# Side-chain swaps in a minibinder against a monotreme lipocalin

A tryptophan on a β-strand, with an arginine and a leucine nearby, is the landmark of this binding site. The target is a lipocalin/cytosolic fatty-acid binding domain-containing protein from Monotremata, and the binder is a helical miniprotein of 67 residues. All structures and binding outcomes here are computed, and none has been tested by experiment.

Target sequence: MKTTLLCIGLTLFCSRARADVPVQPDFQPDKFQGRWYVVGLAVSSAPVEGGSFKMYATTYRLLPDQSFNVTSTLLRGERCDKWVRTFVRKDRPGRLTLGNVGAYGVKDYTVSVMETNYEEYSIVHFKKVVADKTFYKITLYGRTKELRPELKERFVRVAKEQGLKDDHVGFLPKVDKCIDED

Starting binder: SEEDEKLFEDLEHAQKVVKEDPEFRRDYGEDLERLLKRWEASGETSPEVKKELRKFAADFMTREIIR

Structure prediction before any mutation:
């Protein structure tokens, strides 16, 4: 009965079995700032275990208008790649969208900071609609490249509750180039 | 095979993204077009071109997911 109620508003075989993605209560943007390492990854579109994903880093800087300047850095081959974008507040604190979403052929881009203790970890959910497909991503952010087992176990549970397949959830190999730069 | 089905689903998606996203078009557009033309010219059988397509798709999808 609970599963049936949770699936109200979804098709019978929707792998996205959630009406709302929860958001950290009383989200504090100033405390969320700084570098986060992507320690864990869950994606709808590809397996993570045995895949090509490596740990990358994302840095959030709060701007005067309360949007975030968001910079991701990653090792790609032997080069450091860098992407910069702006996340603007959507309907509540801790739910954001991409600034200028229309400029990239993206129909929807929703970021939900599901939970964080600010000093140690975050679990962040991403919904992206590109072309004719919907993609889901959940990241386990760490302030350090390693997180205690309890947080990793919590991440797996959260990803499963959001409908991600077991082999589409995993932890990323550590990287010691590109991702520690300020 | 399932691997082949996933590969060509990813390549079809990449074609759509390249069409609509200037950054992906700049970075991937010519290579994708060239690889697909070589694939077609081989009668869709060349293992060497398929290997290049897998490498392309892996790189493309990783970047799109991270972005």
């Amino acid at each position: 009965m609970k599963t049936t109620l949770l699936c109200i508003g979804l098709t019978l075989f929707c792998s996205r079995a959630r009406a709302d993605v929860p958001v950290q209560p009383d989200f504090q943007p100033d405390k969320f700032q700084g570098r986060w390492y992507v320690v864990g990854l869950a994606v709808s579109s590809a397996p993570v275990e045995g895949g090509s994903f490596k740990m990358y880093a994302t840095t959030y800087r709060l701007l005067p208008d309360q949007s975030f300047n968001v910079t991701s850095t990653l090792l790609r081959g032997e080069r450091c790649d860098k992407w910069v974008r702006t996340f603007v507040r959507k309907d509540r604190p801790g739910r954001l969208t991409l600034g200028n979403v229309g400029a990239y052929g993206v129909k929807d881009y929703t970021v939900s900071v599901m939970e964080t203790n600010y000093e140690e970890y975050s679990i962040v959910h991403f919904k992206k609609v590109v072309a004719d497909k919907t993609f889901y991503k959940i990241t386990l952010y760490g302030r350090t490249k390693e997180l205690r087992p309890e947080l990793k176990e919590r991440f797996v549970r959260v990803a499963k509750e959001q409908g991600l397949k077991d082999d589409h959830v995993g932890f990323l190999p550590k990287v010691d180039k590109c991702i520690d730069e300020d | 095979s399932e691997e082949d089905e996933k590969l060509f689903e990813d390549l079809e998606h990449a074609q759509k993204v390249v069409k609509e996203d200037p950054e992906f078009r700049r970075d991937y557009g010519e290579d994708l077009e060239r690889l697909l033309k070589r694939w077609e010219a081989s009668g869709e059988t060349s293992p060497e071109v398929k290997k290049e397509l897998r490498k392309f798709a892996a790189d493309f999808m990783t970047r799109e997911i991270i972005r």

The starting binder, which serves as the first lead, makes most of its contacts through the end of helix 3. Its Ile66 and terminal Arg67 both rest against that tryptophan, target Trp83.

## 1. Ile65Phe

Ile65Phe is a probable impairment, and a large one. In the current lead, Ile65 of helix 3 sits against target Val43 and Phe53 and makes a backbone hydrogen bond with target Lys137. The mutant cannot be placed reliably on the target, so its contacts are unknown. A rigid aromatic ring may be too bulky for a spot that accommodates isoleucine. Ile65 stays.

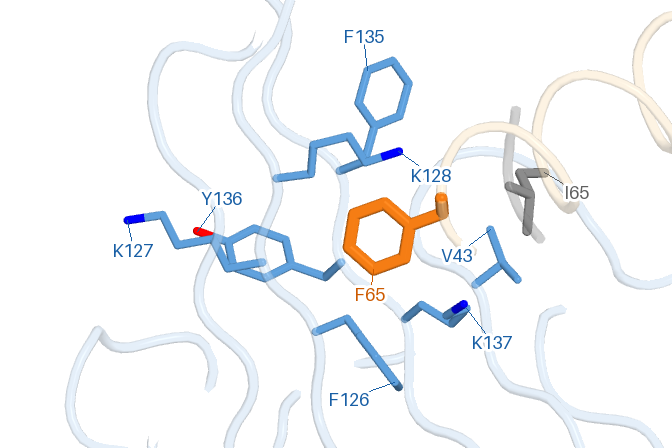
Ile65Phe near target Val43, Phe135 and Lys137, with the old side chain gray, the new one orange and target residues blue. Throughout, dashed lines are the polar contacts of just the one model drawn; the text counts only contacts that most of the models share.

## 2. Tyr28Asp and Arg63Leu

When Tyr28Asp and Arg63Leu are introduced, the complex is predicted to be weaker. Tyr28 in helix 2 only grazes target Arg76, whereas Asp28 forms a salt bridge with it. In helix 3, Leu63 lies against the same arginine and removes a close pairing of positive charges.

Both changes look favorable locally, but binder His13 loses its contact with target Phe135. Losing the tyrosine might disturb the helical bundle, although neither swap is tested alone. Both are dropped.

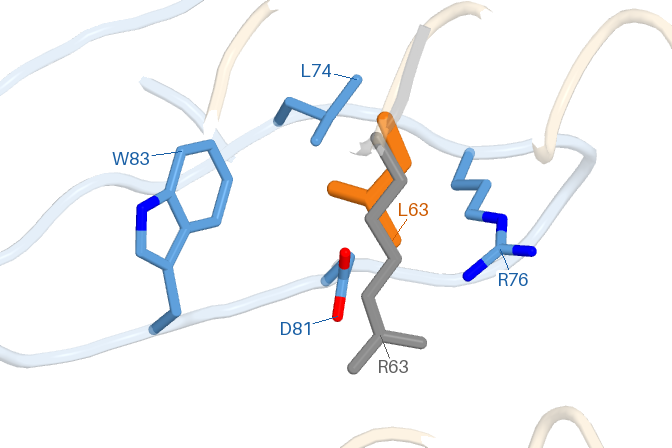
Arg63Leu beside target Leu74, Arg76, Asp81 and Trp83.

## 3. Arg63Trp and Ile66Met

Built from the current lead, the mutant with Arg63Trp and Ile66Met is modelled as neither stronger nor weaker. Trp63 replaces the like-charge pairing with a broad surface against target Leu74, Arg76 and Trp83. Met66 keeps the contact with target Tyr56 and the backbone hydrogen bond with Lys137, but exchanges Trp83 for Leu74.

Binder Asp10 and His13 also engage target Lys133, and binder Tyr28 hydrogen-bonds to Arg76. The added contacts bring no net gain, perhaps because the swaps offset each other. The lead is unchanged.

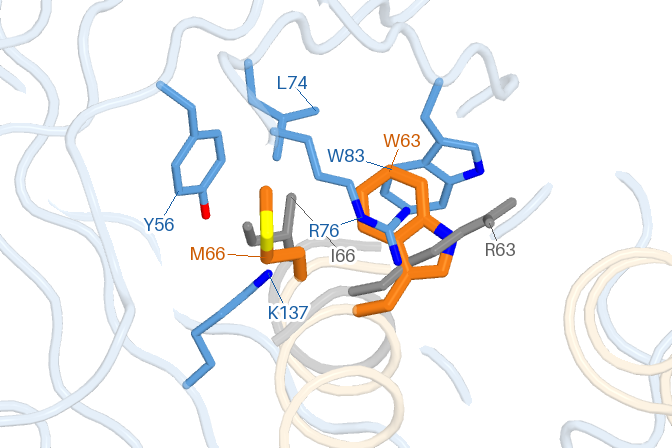
Arg63Trp and Ile66Met among target Tyr56, Leu74, Arg76, Trp83 and Lys137.

## 4. Ile66His

The Ile66His mutant is expected to show weaker binding than the current lead. His66 touches target Phe53, Tyr56 and Leu74 and hydrogen-bonds to Tyr56, while binder Ile65 gains a backbone bond with target Lys128. However, position 66 gives up target Trp83 and its backbone bond with Lys137. Burying a polar imidazole among these largely hydrophobic groups may cost more than the new bonds repay. Ile66 is retained.

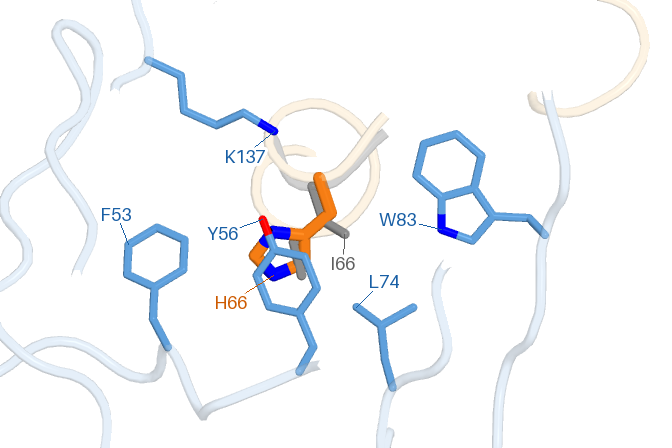
Ile66His with target Phe53, Tyr56, Leu74, Trp83 and Lys137.

## 5. Glu20Arg and Arg63Val

Checked in silico, Glu20Arg with Arg63Val looks like a wash. Position 20 in helix 1 only brushes target Tyr104 and Gly105, whichever charge it carries. Val63 removes the positive charge near target Arg76 but scarcely reaches Leu74.

The binder shifts, bringing its Pro22 against target Tyr104 and its Arg26 and Asp27 into hydrogen bonds with target Lys82 and Arg76. In exchange, it loses helix 1 contacts with target Phe135 and Ala131, and the backbone bond from its Ile65 to Lys137. Neither swap is kept.

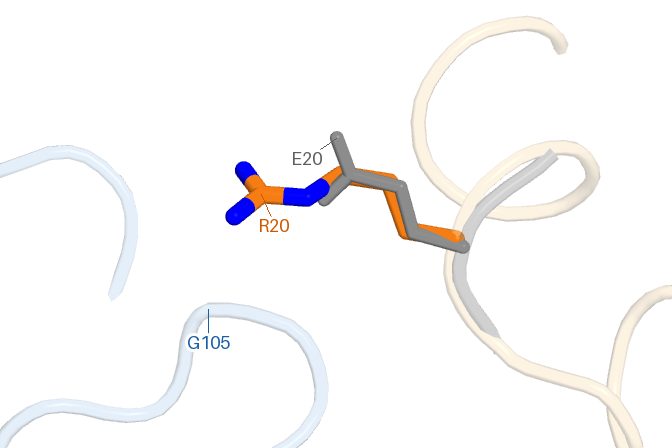
Glu20Arg near target Gly105, with the old binder laid onto the new pose.

## 6. Arg67Lys

For Arg67Lys, predicted affinity is similar to that of the current lead. At the binder's tip, lysine preserves the contact with target Trp83 and the backbone hydrogen bond with Tyr109, though it no longer reaches Tyr104. Elsewhere, helix 2 gains hydrogen bonds, binder Asp27 approaches the like-charged target Asp81, and Ile65 loses its bond with target Lys137. Either long, flexible cation seems able to lie along the indole ring. Arg67 stays.

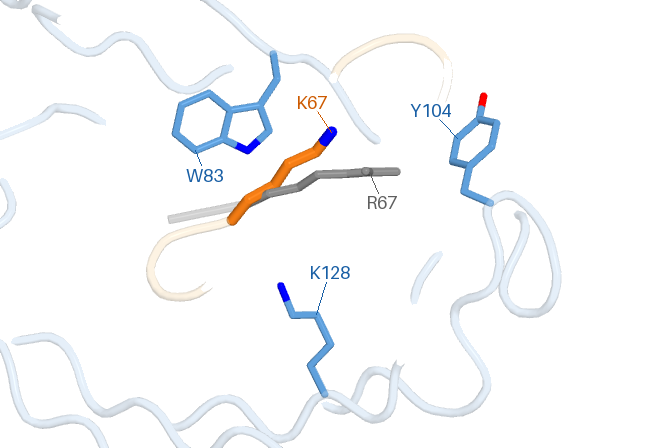
Arg67Lys beside target Trp83, Tyr104 and Lys128.

## 7. Glu23Met and Asp59Lys

Glu23Met with Asp59Lys is a probable impairment. Position 23 in helix 2 moves from target Tyr104 to Trp83. In helix 3, Asp59 forms a salt bridge with target Arg76, whereas Lys59 finds no lasting partner.

Binder Arg63 is no longer close to Arg76, but binder Arg67 now sits near another positive charge, target Lys128. The lost salt bridge is a plausible cause, although its effect cannot be separated from that of Met23. The pair is discarded.

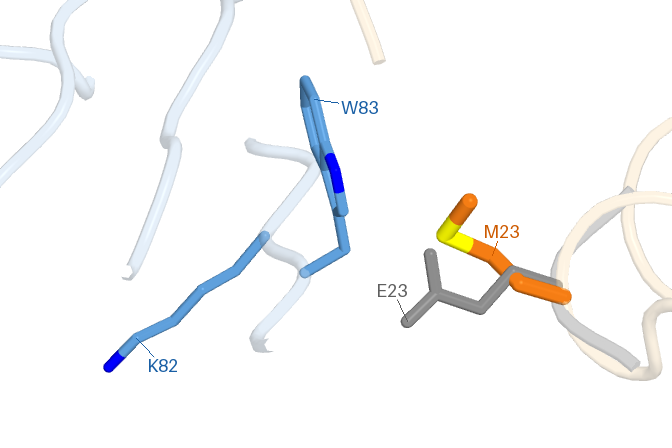
Glu23Met near target Lys82 and Trp83, with the old binder superimposed on the new pose.

## 8. Glu20Pro

When Glu20Pro is introduced, the modelled complex is tighter. Glu20, at the end of helix 1, hardly meets target Tyr104 and Gly105. Pro20 settles against Tyr104, and binder Pro22 joins it there. Proline rings pair well with aromatic faces, and the restricted backbone may also steady the turn into helix 2. This mutant becomes the current lead.

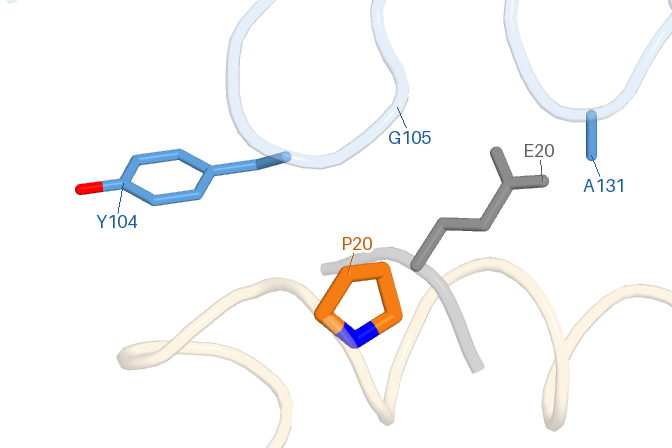
Glu20Pro with target Tyr104, Gly105 and Ala131.

## 9. Ala58Lys

Built on the Pro20 lead, the Ala58Lys mutant is predicted to bind neither more nor less strongly. Ala58 in helix 3 has no persistent contact with the target, and the longer lysine just skims target Ser52. So marginal a touch appears to add little, and the swap is set aside.

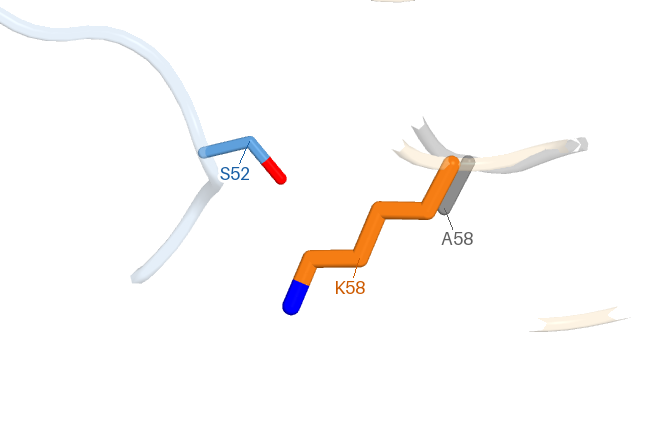
Ala58Lys near target Ser52.

## 10. Glu64Asp

The Glu64Asp mutant is expected to bind on par with the current lead. The shorter acid in helix 3 keeps the backbone hydrogen bond with target Lys128 and adds a salt bridge to it. Meanwhile, binder Ile66 comes away from target Trp83, so an electrostatic gain may be cancelled by poorer hydrophobic packing. Glu64 remains.

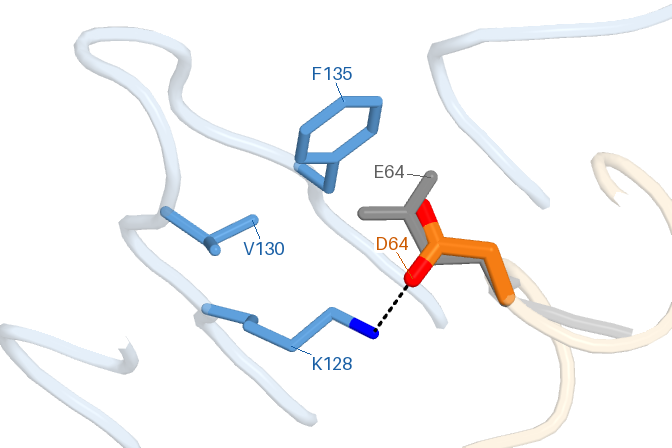
Glu64Asp beside target Lys128, Val130 and Phe135.

## 11. Arg67Trp

Checked in silico, Arg67Trp looks like a major downgrade. Trp67 retains the contact with target Trp83 and the backbone bond with Tyr109. It also spreads across target Arg85, Leu98, Tyr104 and Tyr109 and adds a backbone bond with Arg85.

The binder shifts, however, and its Pro20 leaves Tyr104. Fitting the bulky indole may pull the rest of the interface out of place, though the contacts alone do not explain the size of the loss. Arg67 is retained.

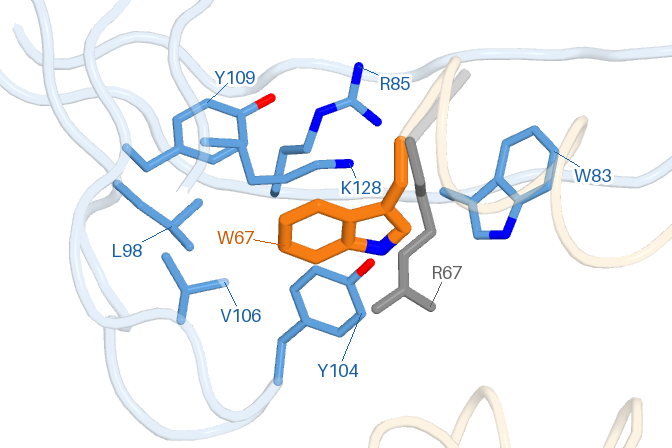
Arg67Trp among target Trp83, Arg85, Leu98, Tyr104 and Tyr109.

## 12. Thr62Tyr

For Thr62Tyr, computed affinity is lower than that of the current lead. Thr62 in helix 3 hydrogen-bonds to target Ser52 while leaning on Phe53. Tyr62 keeps Phe53 and reaches target Leu74, but bonds to the backbone of Lys54 instead of to Ser52. Binder Ile66 also loses its contact with Phe53, which suggests that the larger ring crowds a neighbor. Thr62 stays.

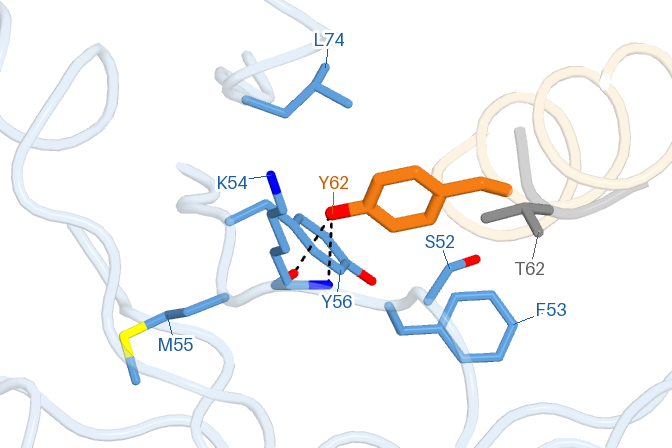
Thr62Tyr with target Ser52, Phe53, Lys54 and Leu74.

## 13. Lys19Pro

Lys19Pro is a probable improvement. Neither residue makes a stable target contact from this position late in helix 1, so the effect appears indirect. Binder His13 gains contact with target Val130, and binder Glu64 forms a salt bridge with target Lys128 and rests against Phe135.

On the other side of the balance, binder Pro20 loses its seat on target Tyr104, and Ile65 loses its backbone bond with target Lys137. Proline may reshape the helix end and so adjust how the binder docks. The current lead now carries Pro19 and Pro20.

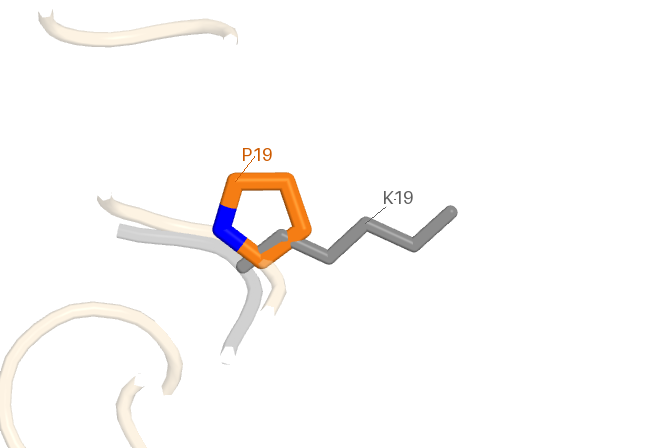
Lys19Pro, with no target residue close enough to be drawn.

## 14. Val17Ile and Glu23Leu

When Val17Ile and Glu23Leu are introduced, the complex is expected to be weaker. Val17 in helix 1 lightly touches target Val130 and Ala131, and Ile17 sits more firmly on Val130. Position 23 stays at the fringe of target Trp83 as either residue, while binder Arg63 gains contact with target Arg76.

These contacts do not account for the decline. Mutant 7 also puts a hydrophobic residue at position 23 and fares worse, but neither mutant isolates that change. Both swaps are dropped.

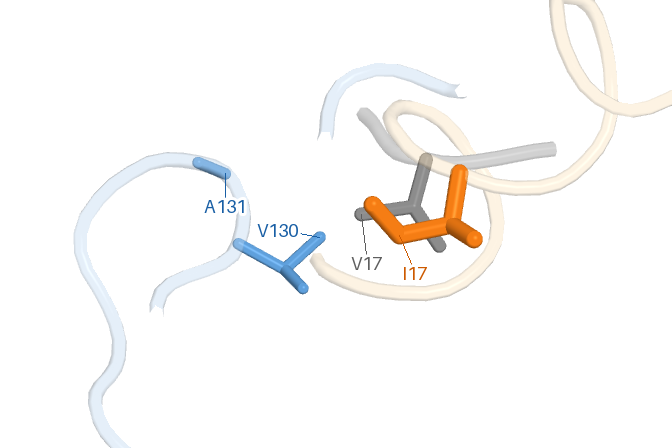
Val17Ile beside target Val130 and Ala131.

## 15. Pro20Glu and Ala58Lys

Built from the current lead, the mutant with Pro20Glu and Ala58Lys is predicted to be the stronger binder. With Pro19 present, Pro20 makes only glancing contact with target Tyr104, as does the restored glutamate. Lys58 now lies against target Ser52, where alanine makes no steady contact.

Ala58Lys alone is neutral in mutant 9, and Glu20 is less favorable than proline in mutant 8, but both results come from binders with Lys19. The gain here could come from either swap or both, and it seems to depend on the surrounding sequence. Both are kept.

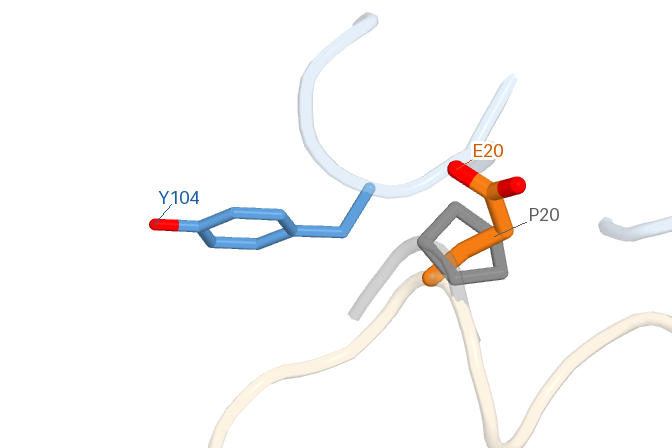
Pro20Glu near target Tyr104.

## The resulting design

Mutant 15 is the best design overall and is predicted to bind far better than the starting binder. Because position 20 returns to glutamate, it differs from the start only by Lys19Pro and Ala58Lys. Its interface is modelled with confidence.

Final binder: SEEDEKLFEDLEHAQKVVPEDPEFRRDYGEDLERLLKRWEASGETSPEVKKELRKFAKDFMTREIIR

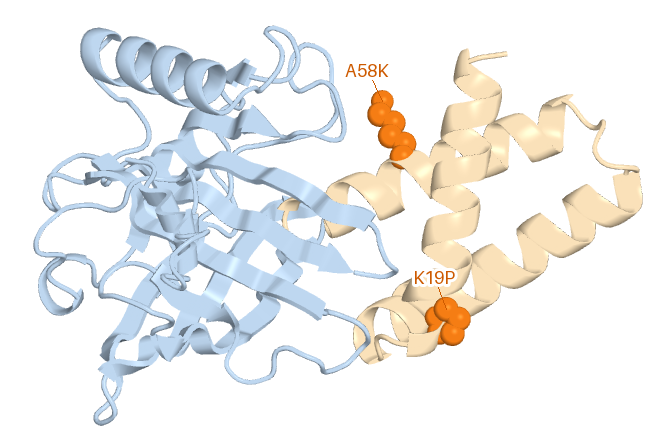
The final complex, with the target pale blue, the binder pale orange and the side chains that differ from the start as orange spheres.

## What this target wants

The predictions favor an interface carried by binder positions 62 and 64 to 67. Position 62 suits a small hydroxyl side chain that bonds to target Ser52. Positions 65 and 66 suit aliphatic residues, with Ile65 against target Val43 and Phe53, and Ile66 against Phe53, Tyr56 and Trp83. Either acid serves at 64, opposite target Lys128, and either arginine or lysine serves at 67, along target Trp83.

Around this core, the models favor proline at binder position 19 and, alongside it, the combination of Glu20 and Lys58. Binder His13 covers target Val130, Lys133 and Phe135, while binder Pro22 meets target Tyr104.

The swaps to avoid are aromatic rings at 62, 65, 66 and 67, above all Phe65 and Trp67. Paired swaps suggest, less firmly, keeping Glu23, Tyr28 and Asp59, and no mutant that replaces Arg63 improves on the lead. On this target, extra contacts alone are a poor guide to predicted binding, so each swap needs to be judged by what it does to the rest of the interface.